# Fitting a nanobody to the surface of HypC

The surface this nanobody covers on HypC, a hydrogenase expression/formation protein, is largely hydrophobic. It includes a helix rich in alanine and leucine with a glutamate near its start, an adjoining patch of strands, and a proline-rich stretch toward the C-terminus.

Target sequence: MCLGIPMLVRAVDDSHALCHGRGETRRISLALIEPPPPGSWVLVHLDTARAVLDPAEAAAIDAALDALEAAMTGTPLPDPADDPPPTLPPHLRERLQ

Starting nanobody: QLQLVESGGGLVQPGGSLRLSCEASGFPFDALLKYWYRQAPGKQRELVAFITRFGLAMYADSVKGRFTISRDNAKNTVYLQMNSLRPEDTAIYYCVTSPLLDGETVRYWGKGTPVTVSS

Here is the predicted structure of the unmutated complex.
Amino acid sequence: MCLGIPMLVRAVDDSHALCHGRGETRRISLALIEPPPPGSWVLVHLDTARAVLDPAEAAAIDAALDALEAAMTGTPLPDPADDPPPTLPPHLRERLQ
Amino acid sequence: QLQLVESGGGLVQPGGSLRLSCEASGFPFDALLKYWYRQAPGKQRELVAFITRFGLAMYADSVKGRFTISRDNAKNTVYLQMNSLRPEDTAIYYCVTSPLLDGETVRYWGKGTPVTVSS
């Protein structure tokens, strides 16, 4: 109910979009953002798009929402990998400069 | 190198409050998804709360209304304010982050900070 969910924009008309995500299709207000093209991901809260999301961010939010549901049901999280040395891949380190 | 330093855990009476902190360094703080997980003795790890880079926070039902996740970008720190603590909140609390970069799905875990809620 207070959850923000990632939804895929299917169609846009005037000030609204038809969006699909997490098994739901809803008409979503675009009053708070510049209307994105169909195929974009948006963060939806209270039937309103709050931000445009990169696909990787949408996937991460979806995974977090799954983890919240798993906490309610006791479903195991994926095995925590041994924390590898906290070293960014080289291409990401270059972008920090 | 991404580094996470947790603090603020301890012993507290039921009904009390604690604020956990996690200072992140080695990656642009604004580009991290930020989470708090916990693991009670004999139980599986569970997600407690997470916050998007836009400030939208989401919570497990068990803590909704009592816990607040927040961040301070100037201090590269994410917080978990825990109010109205109960014995069932006793756990090791972990700060967890995910860099939001193309092709990156790795979650980085802190060492954990223990919280005990006991009379």

All structures and binding outcomes here are computed predictions, and experiments might show something different. Residues are numbered sequentially along each chain, without an antibody numbering scheme. Each step makes replacements in the working design, meaning the best binder so far, and is compared with it.

## Step 1: Leu56Ile + Glu104Arg

With Leu56Ile + Glu104Arg, the nanobody ends up with better predicted binding. In CDR2, Leu56 rests against target Leu43 and His45, while the beta-branched isoleucine meets Leu43 and Arg50. In CDR3, Glu104 grazes target Pro89, and arginine finds no lasting partner. A better fit to the strands is plausible, but either replacement could be responsible. Both are carried forward.

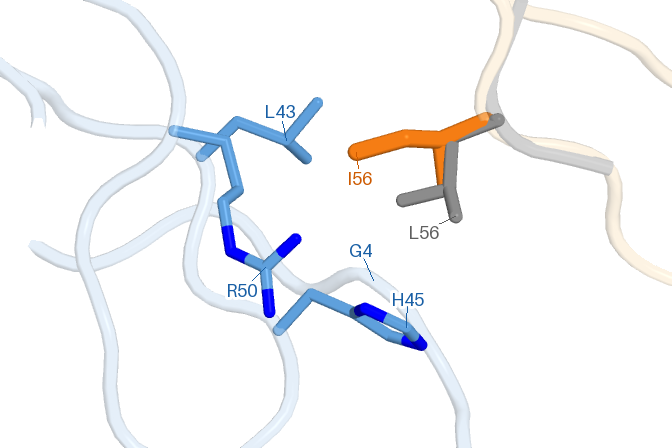
Leu56Ile beside target Gly4, Leu43, His45 and Arg50, with the old side chain gray, the new one orange and target residues blue. Only one of the repeated predictions is pictured each time, with dashes for its possible hydrogen bonds; some don't hold up in repeat predictions, and the text doesn't count them.

## Step 2: Leu101Arg

The change is Leu101Arg, and the computed verdict is neutral for binding. This CDR3 leucine touches target Leu92, whereas arginine holds no regular contact, and the binder repositions. The hydrophobic contact therefore seems dispensable. The working design keeps Leu101.

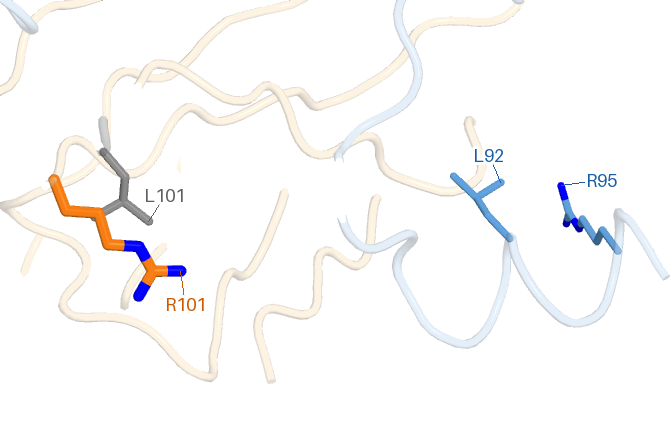
Leu101Arg with target Leu92 and Arg95.

## Step 3: Phe50Leu + Leu101Asp

When Phe50Leu + Leu101Asp enters the working design, predicted binding declines sharply. Beforehand, CDR2's Phe50 lies across Ile61, Ala64, Leu65 and Leu68 of the target helix, and binder Leu101 meets target Leu92. Afterward, the binder cannot be placed reliably. Losing the broad ring may matter, although this pair cannot separate that from adding a negative charge. Neither is kept.

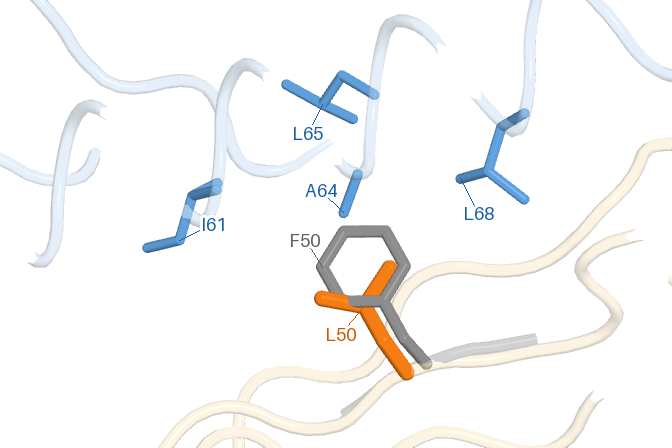
Phe50Leu with target Ile61, Ala64, Leu65 and Leu68.

## Step 4: Pro28Thr + Met58Ala + Arg107Lys

What Pro28Thr + Met58Ala + Arg107Lys does is boost predicted binding. Binder position 28 gives up its contact with target Arg95. Met58 sits against target Leu3, Gly4 and Leu65, while alanine only brushes Leu3, Leu65 and Leu68. Position 107 trades target Pro80 for a salt bridge with Asp82.

The binder also resettles, bringing its Leu32 onto target Glu57 and its Leu33 onto Ile61. The new charge pair or the room freed at position 58 could help, but neither is tested alone. All three replacements are carried forward.

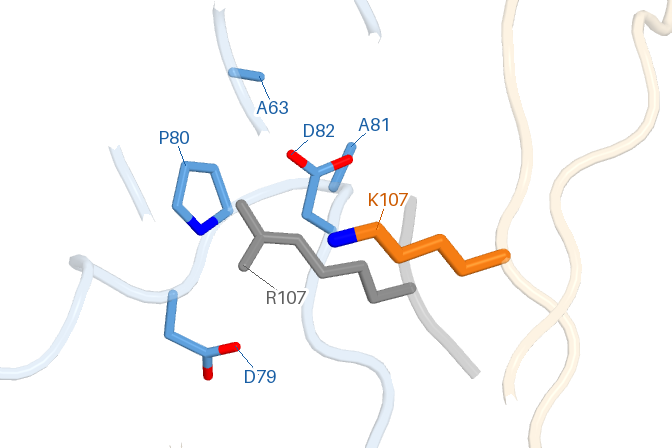
Arg107Lys with target Ala63, Asp79, Pro80, Ala81 and Asp82.

## Step 5: Leu33Trp + Ala58Phe

As for Leu33Trp + Ala58Phe, the nanobody is predicted to bind far worse. Its Leu33 fits against target Ala60 and Ile61, and its Ala58 skims Leu3, Leu65 and Leu68. The variant has no trustworthy bound arrangement, so crowding of the helix by these larger rings is only an inference. Both are dropped.

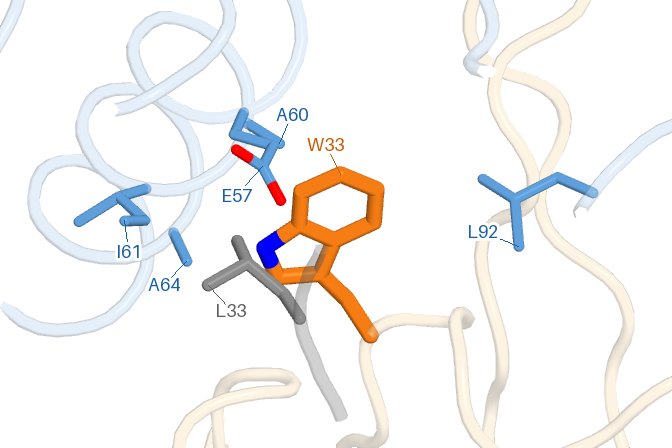
Leu33Trp with target Glu57, Ala60, Ile61, Ala64 and Leu92.

## Step 6: Arg53Ser + Phe54Leu + Ala57Ser

For Arg53Ser + Phe54Leu + Ala57Ser, the modelled verdict is strongly destabilizing for binding. Binder Arg53 forms a salt bridge with target Glu57, Phe54 covers target Ala51 and Leu53, and binder Ala57 has no consistent partner. No dependable complex emerges after the change. Removing a charge pair and an aromatic surface together probably costs too much, though their shares are unknown. None is kept.

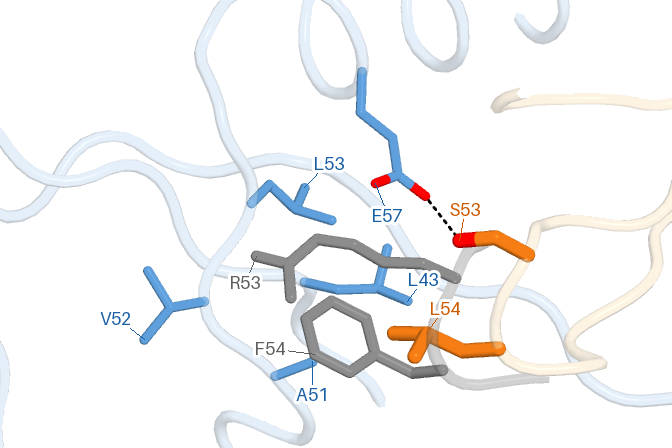
Phe54Leu and Arg53Ser with target Leu43, Ala51, Val52, Leu53 and Glu57.

## Step 7: Leu33Ile + Phe50Trp + Ala58Met

When Leu33Ile + Phe50Trp + Ala58Met is introduced, computed binding falls steeply. All three positions face the target helix, between Ala60 and Leu68, and the variant's placement is too uncertain to assign new contacts. The side chains remain hydrophobic, which suggests that this surface also selects for size and shape. The working design is unchanged.

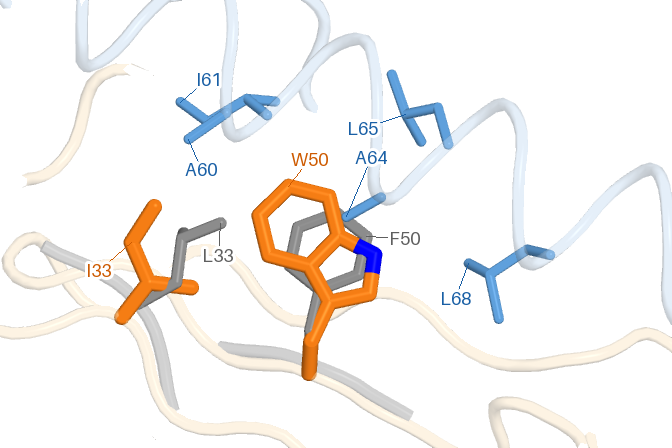
Phe50Trp and Leu33Ile, laid onto the earlier pose, with target Ala60, Ile61, Ala64, Leu65 and Leu68.

## Step 8: Phe50Leu

What Phe50Leu does alone is greatly reduce predicted binding. Without the ring spanning target Ile61, Ala64, Leu65 and Leu68, the binder has no convincing docked position. Leucine is presumably too small, and not flat enough, to cover these helical turns. This replacement would suffice to explain the loss in step 3, leaving the effect of Leu101Asp unknown. Phe50 stays.

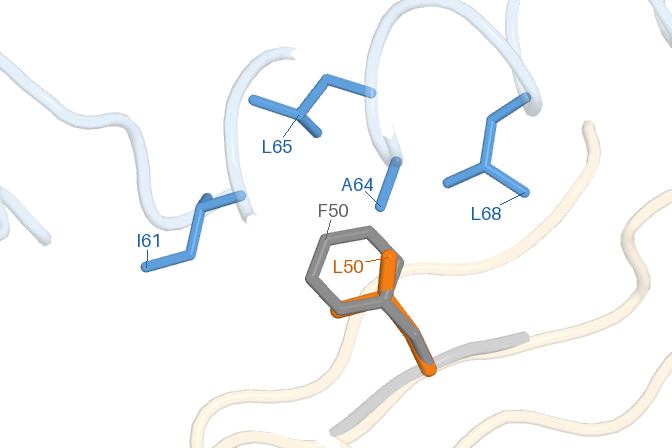
Phe50Leu, laid onto the earlier pose, with target Ile61, Ala64, Leu65 and Leu68.

## Step 9: Thr105Phe

With Thr105Phe, the nanobody is expected to bind about as well as before. The CDR3 threonine touches target Ala60, and phenylalanine extends this to Ala56 and Glu57. However, the binder moves, and its Lys107 loses the salt bridge to target Asp82. Gain and loss may cancel. Thr105 is retained.

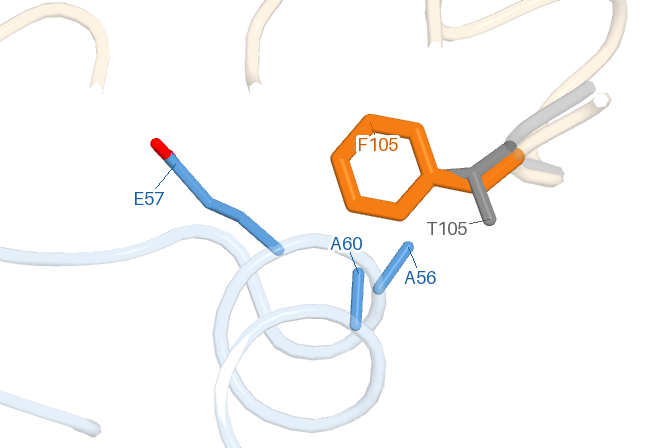
Thr105Phe with target Ala56, Glu57 and Ala60.

## Step 10: Phe50Ile + Lys107Asn + Tyr108Leu

The predicted verdict on Phe50Ile + Lys107Asn + Tyr108Leu is a large loss of binding. Ile50 keeps target Ala64 and Leu68 and reaches Leu3, but releases Ile61 and Leu65. Asn107 gives up the bridge to target Asp82 and only grazes Pro80 and Asp83. Position 108 has no stable contact either way.

In the shifted complex, binder Arg45 pairs with target Asp79, and Thr52 and Ile56 meet target Leu3. Meanwhile, binder Leu33 and Thr52 leave Ile61, and Leu47 leaves Ala64. The new contacts apparently cannot make up for a looser hold on the helix. All three replacements are discarded.

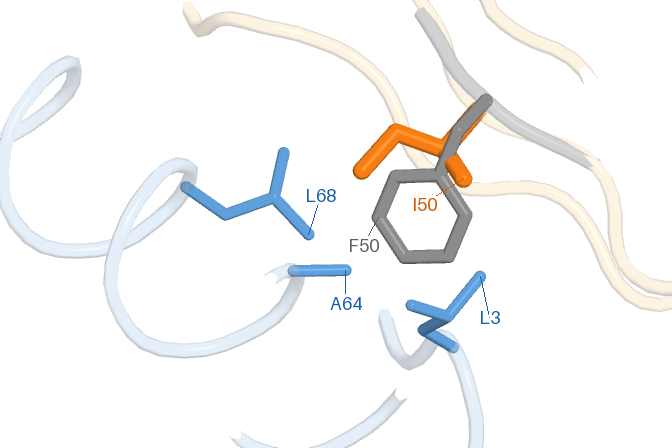
Phe50Ile, with the old binder laid onto the new pose, beside target Leu3, Ala64 and Leu68.

## Step 11: Phe50Lys

When Phe50Lys goes into the working design, modelled binding drops severely. No reliable arrangement replaces the one in which the ring covers target Ile61, Ala64, Leu65 and Leu68. Burying a charge among nonpolar side chains is costly, and that probably compounds the loss of phenylalanine's shape. Phe50 stays.

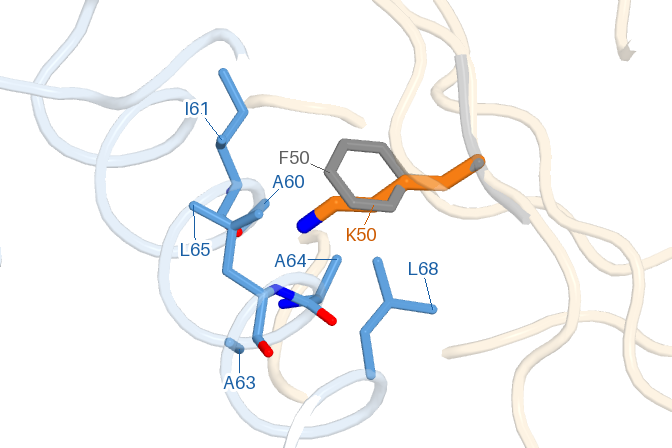
Phe50Lys, laid onto the earlier pose, with target Ala60, Ile61, Ala63, Ala64, Leu65 and Leu68.

## Step 12: Ile56Asn

What Ile56Asn does is cut predicted binding heavily. Isoleucine nestles against target Leu43 and Arg50, while the asparagine variant cannot be positioned with confidence. Asparagine is similar in size but polar, so this strand patch, which accommodates both leucine and isoleucine, appears to need a hydrophobic partner. Ile56 is retained.

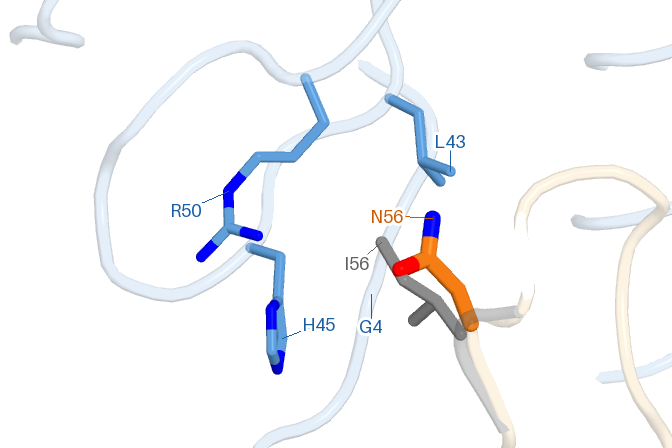
Ile56Asn, laid onto the earlier pose, with target Gly4, Leu43, His45 and Arg50.

## Step 13: Phe54Asp

As for Phe54Asp, the nanobody ends up with far worse computed binding. The ring lies on target Ala51 and Leu53, and with aspartate the bound geometry is uncertain. A short carboxylate likely covers this nonpolar spot poorly and may be repelled by nearby target Glu57. Phe54 stays.

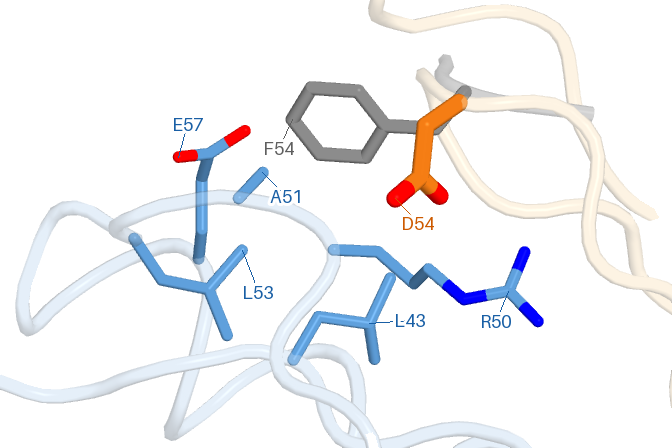
Phe54Asp, laid onto the earlier pose, with target Leu43, Arg50, Ala51, Leu53 and Glu57.

## Step 14: Leu32Ile

The change is Leu32Ile, and the computed verdict is stabilizing for binding. Either side chain at this CDR1 position touches target Glu57. The binder shifts, and its Lys107 loses the salt bridge with target Asp82, so that bridge appears optional. The contacts do not explain the gain. Ile32 is carried forward.

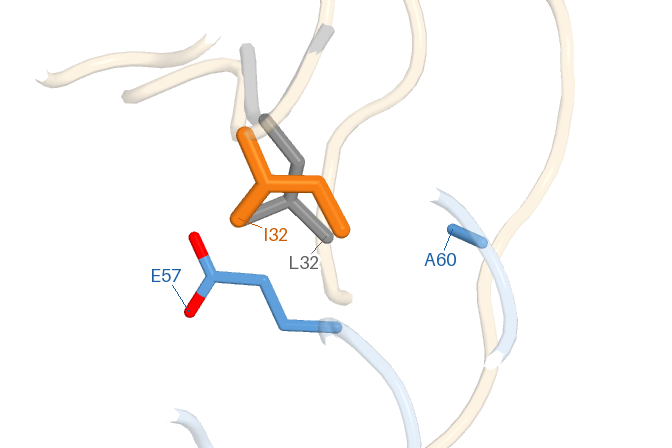
Leu32Ile with target Glu57 and Ala60.

## Step 15: Arg104Tyr

When Arg104Tyr is introduced, predicted binding holds steady. Arginine has no settled partner, whereas tyrosine lies against target Leu88, Pro89 and Leu92. Binder Leu101 and Asp102 also gain target Leu96 and Leu92, respectively, while Thr105 leaves target Ala60. Extra contact with the C-terminal stretch seems to bring little net benefit. Arg104 remains.

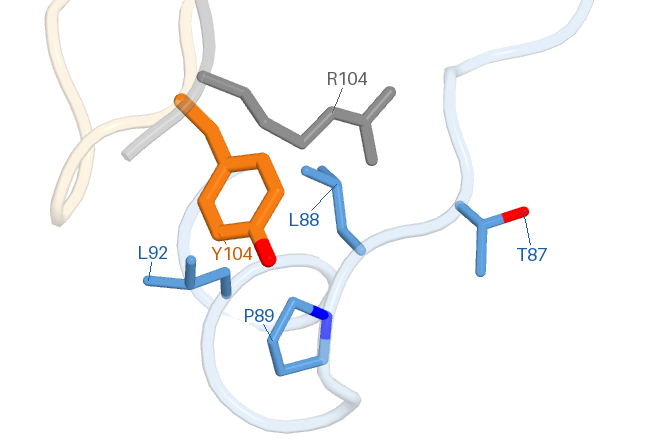
Arg104Tyr, with the old binder laid onto the new pose, beside target Thr87, Leu88, Pro89 and Leu92.

## Step 16: Ser98Glu

What Ser98Glu does is improve modelled binding. The CDR3 serine makes no persistent target contact, and glutamate only brushes target Ala60, which binder Thr105 no longer touches. These small differences offer no clear reason for the improvement. Glu98 joins the working design.

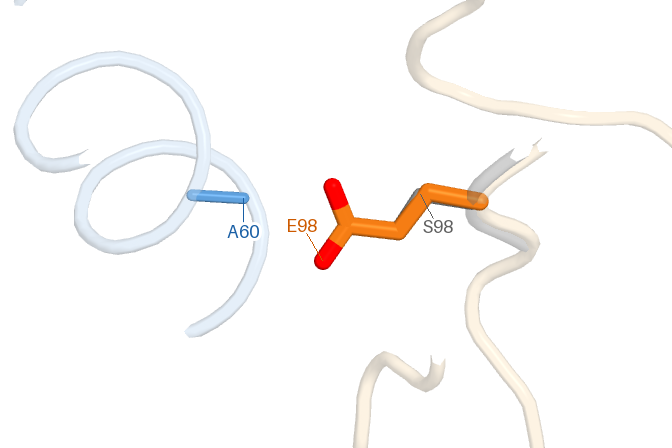
Ser98Glu, with the old binder laid onto the new pose, beside target Ala60.

## Step 17: Phe27Tyr + Phe54Arg + Glu98Val

With Phe27Tyr + Phe54Arg + Glu98Val, the nanobody is predicted to bind much worse. Its Phe27 meets target Arg95 and Leu96, its Phe54 covers Leu43, Ala51 and Leu53, and its Glu98 skims Ala60. The variant yields no credible placement. A charge at position 54 is a reasonable suspect given step 13, but the other replacements may contribute. None is kept.

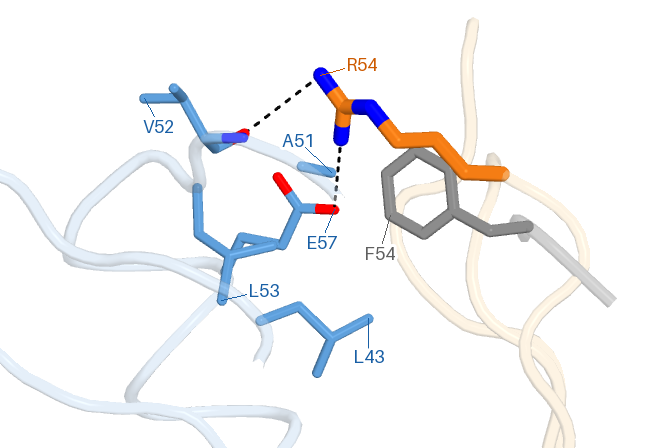
Phe54Arg with target Leu43, Ala51, Val52, Leu53 and Glu57.

## The resulting design

The best design overall is the one from step 16, carrying Pro28Thr + Leu32Ile + Leu56Ile + Met58Ala + Ser98Glu + Glu104Arg + Arg107Lys. It is predicted to bind far better than the starting nanobody, and its interface is modelled with confidence.

Final sequence: QLQLVESGGGLVQPGGSLRLSCEASGFTFDAILKYWYRQAPGKQRELVAFITRFGIAAYADSVKGRFTISRDNAKNTVYLQMNSLRPEDTAIYYCVTEPLLDGRTVKYWGKGTPVTVSS

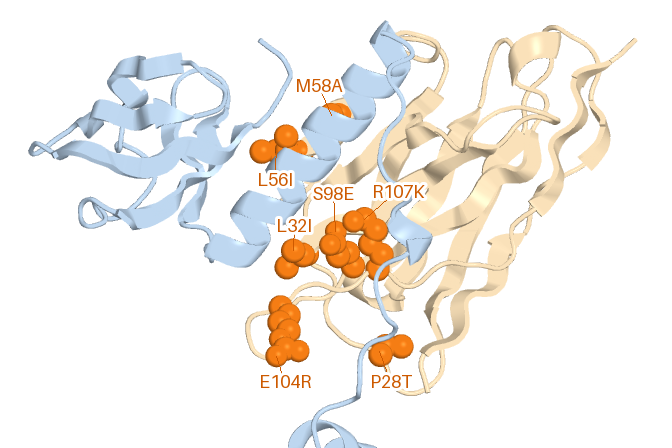
The whole final complex, with the target pale blue, the binder pale orange and side chains that differ from the start as orange spheres.

## What HypC wants from a binder

The predictions favor a hydrophobic core built on CDR2. Single replacements support phenylalanine at position 50 across target Ile61, Ala64, Leu65 and Leu68; a nonpolar side chain at 54, with phenylalanine the best tried, on Leu43, Ala51 and Leu53; and an aliphatic one such as isoleucine at 56, against Leu43, His45 and Arg50.

Around this core, the favored design keeps binder Leu33, Leu47 and Thr52 on the helix, Arg53 paired with target Glu57, and a small residue at 58, although none is tested alone. Ile32 and Glu98 each improve predicted binding for reasons that remain unclear.

The predictions argue against leucine or lysine at position 50, charge at 54 and a polar amide at 56. Less certainly, they disfavor added bulk at 33, 50 and 58. Aromatic side chains at 104 or 105 add contacts without a predicted gain, so preserving the fit to the helix and strands comes first.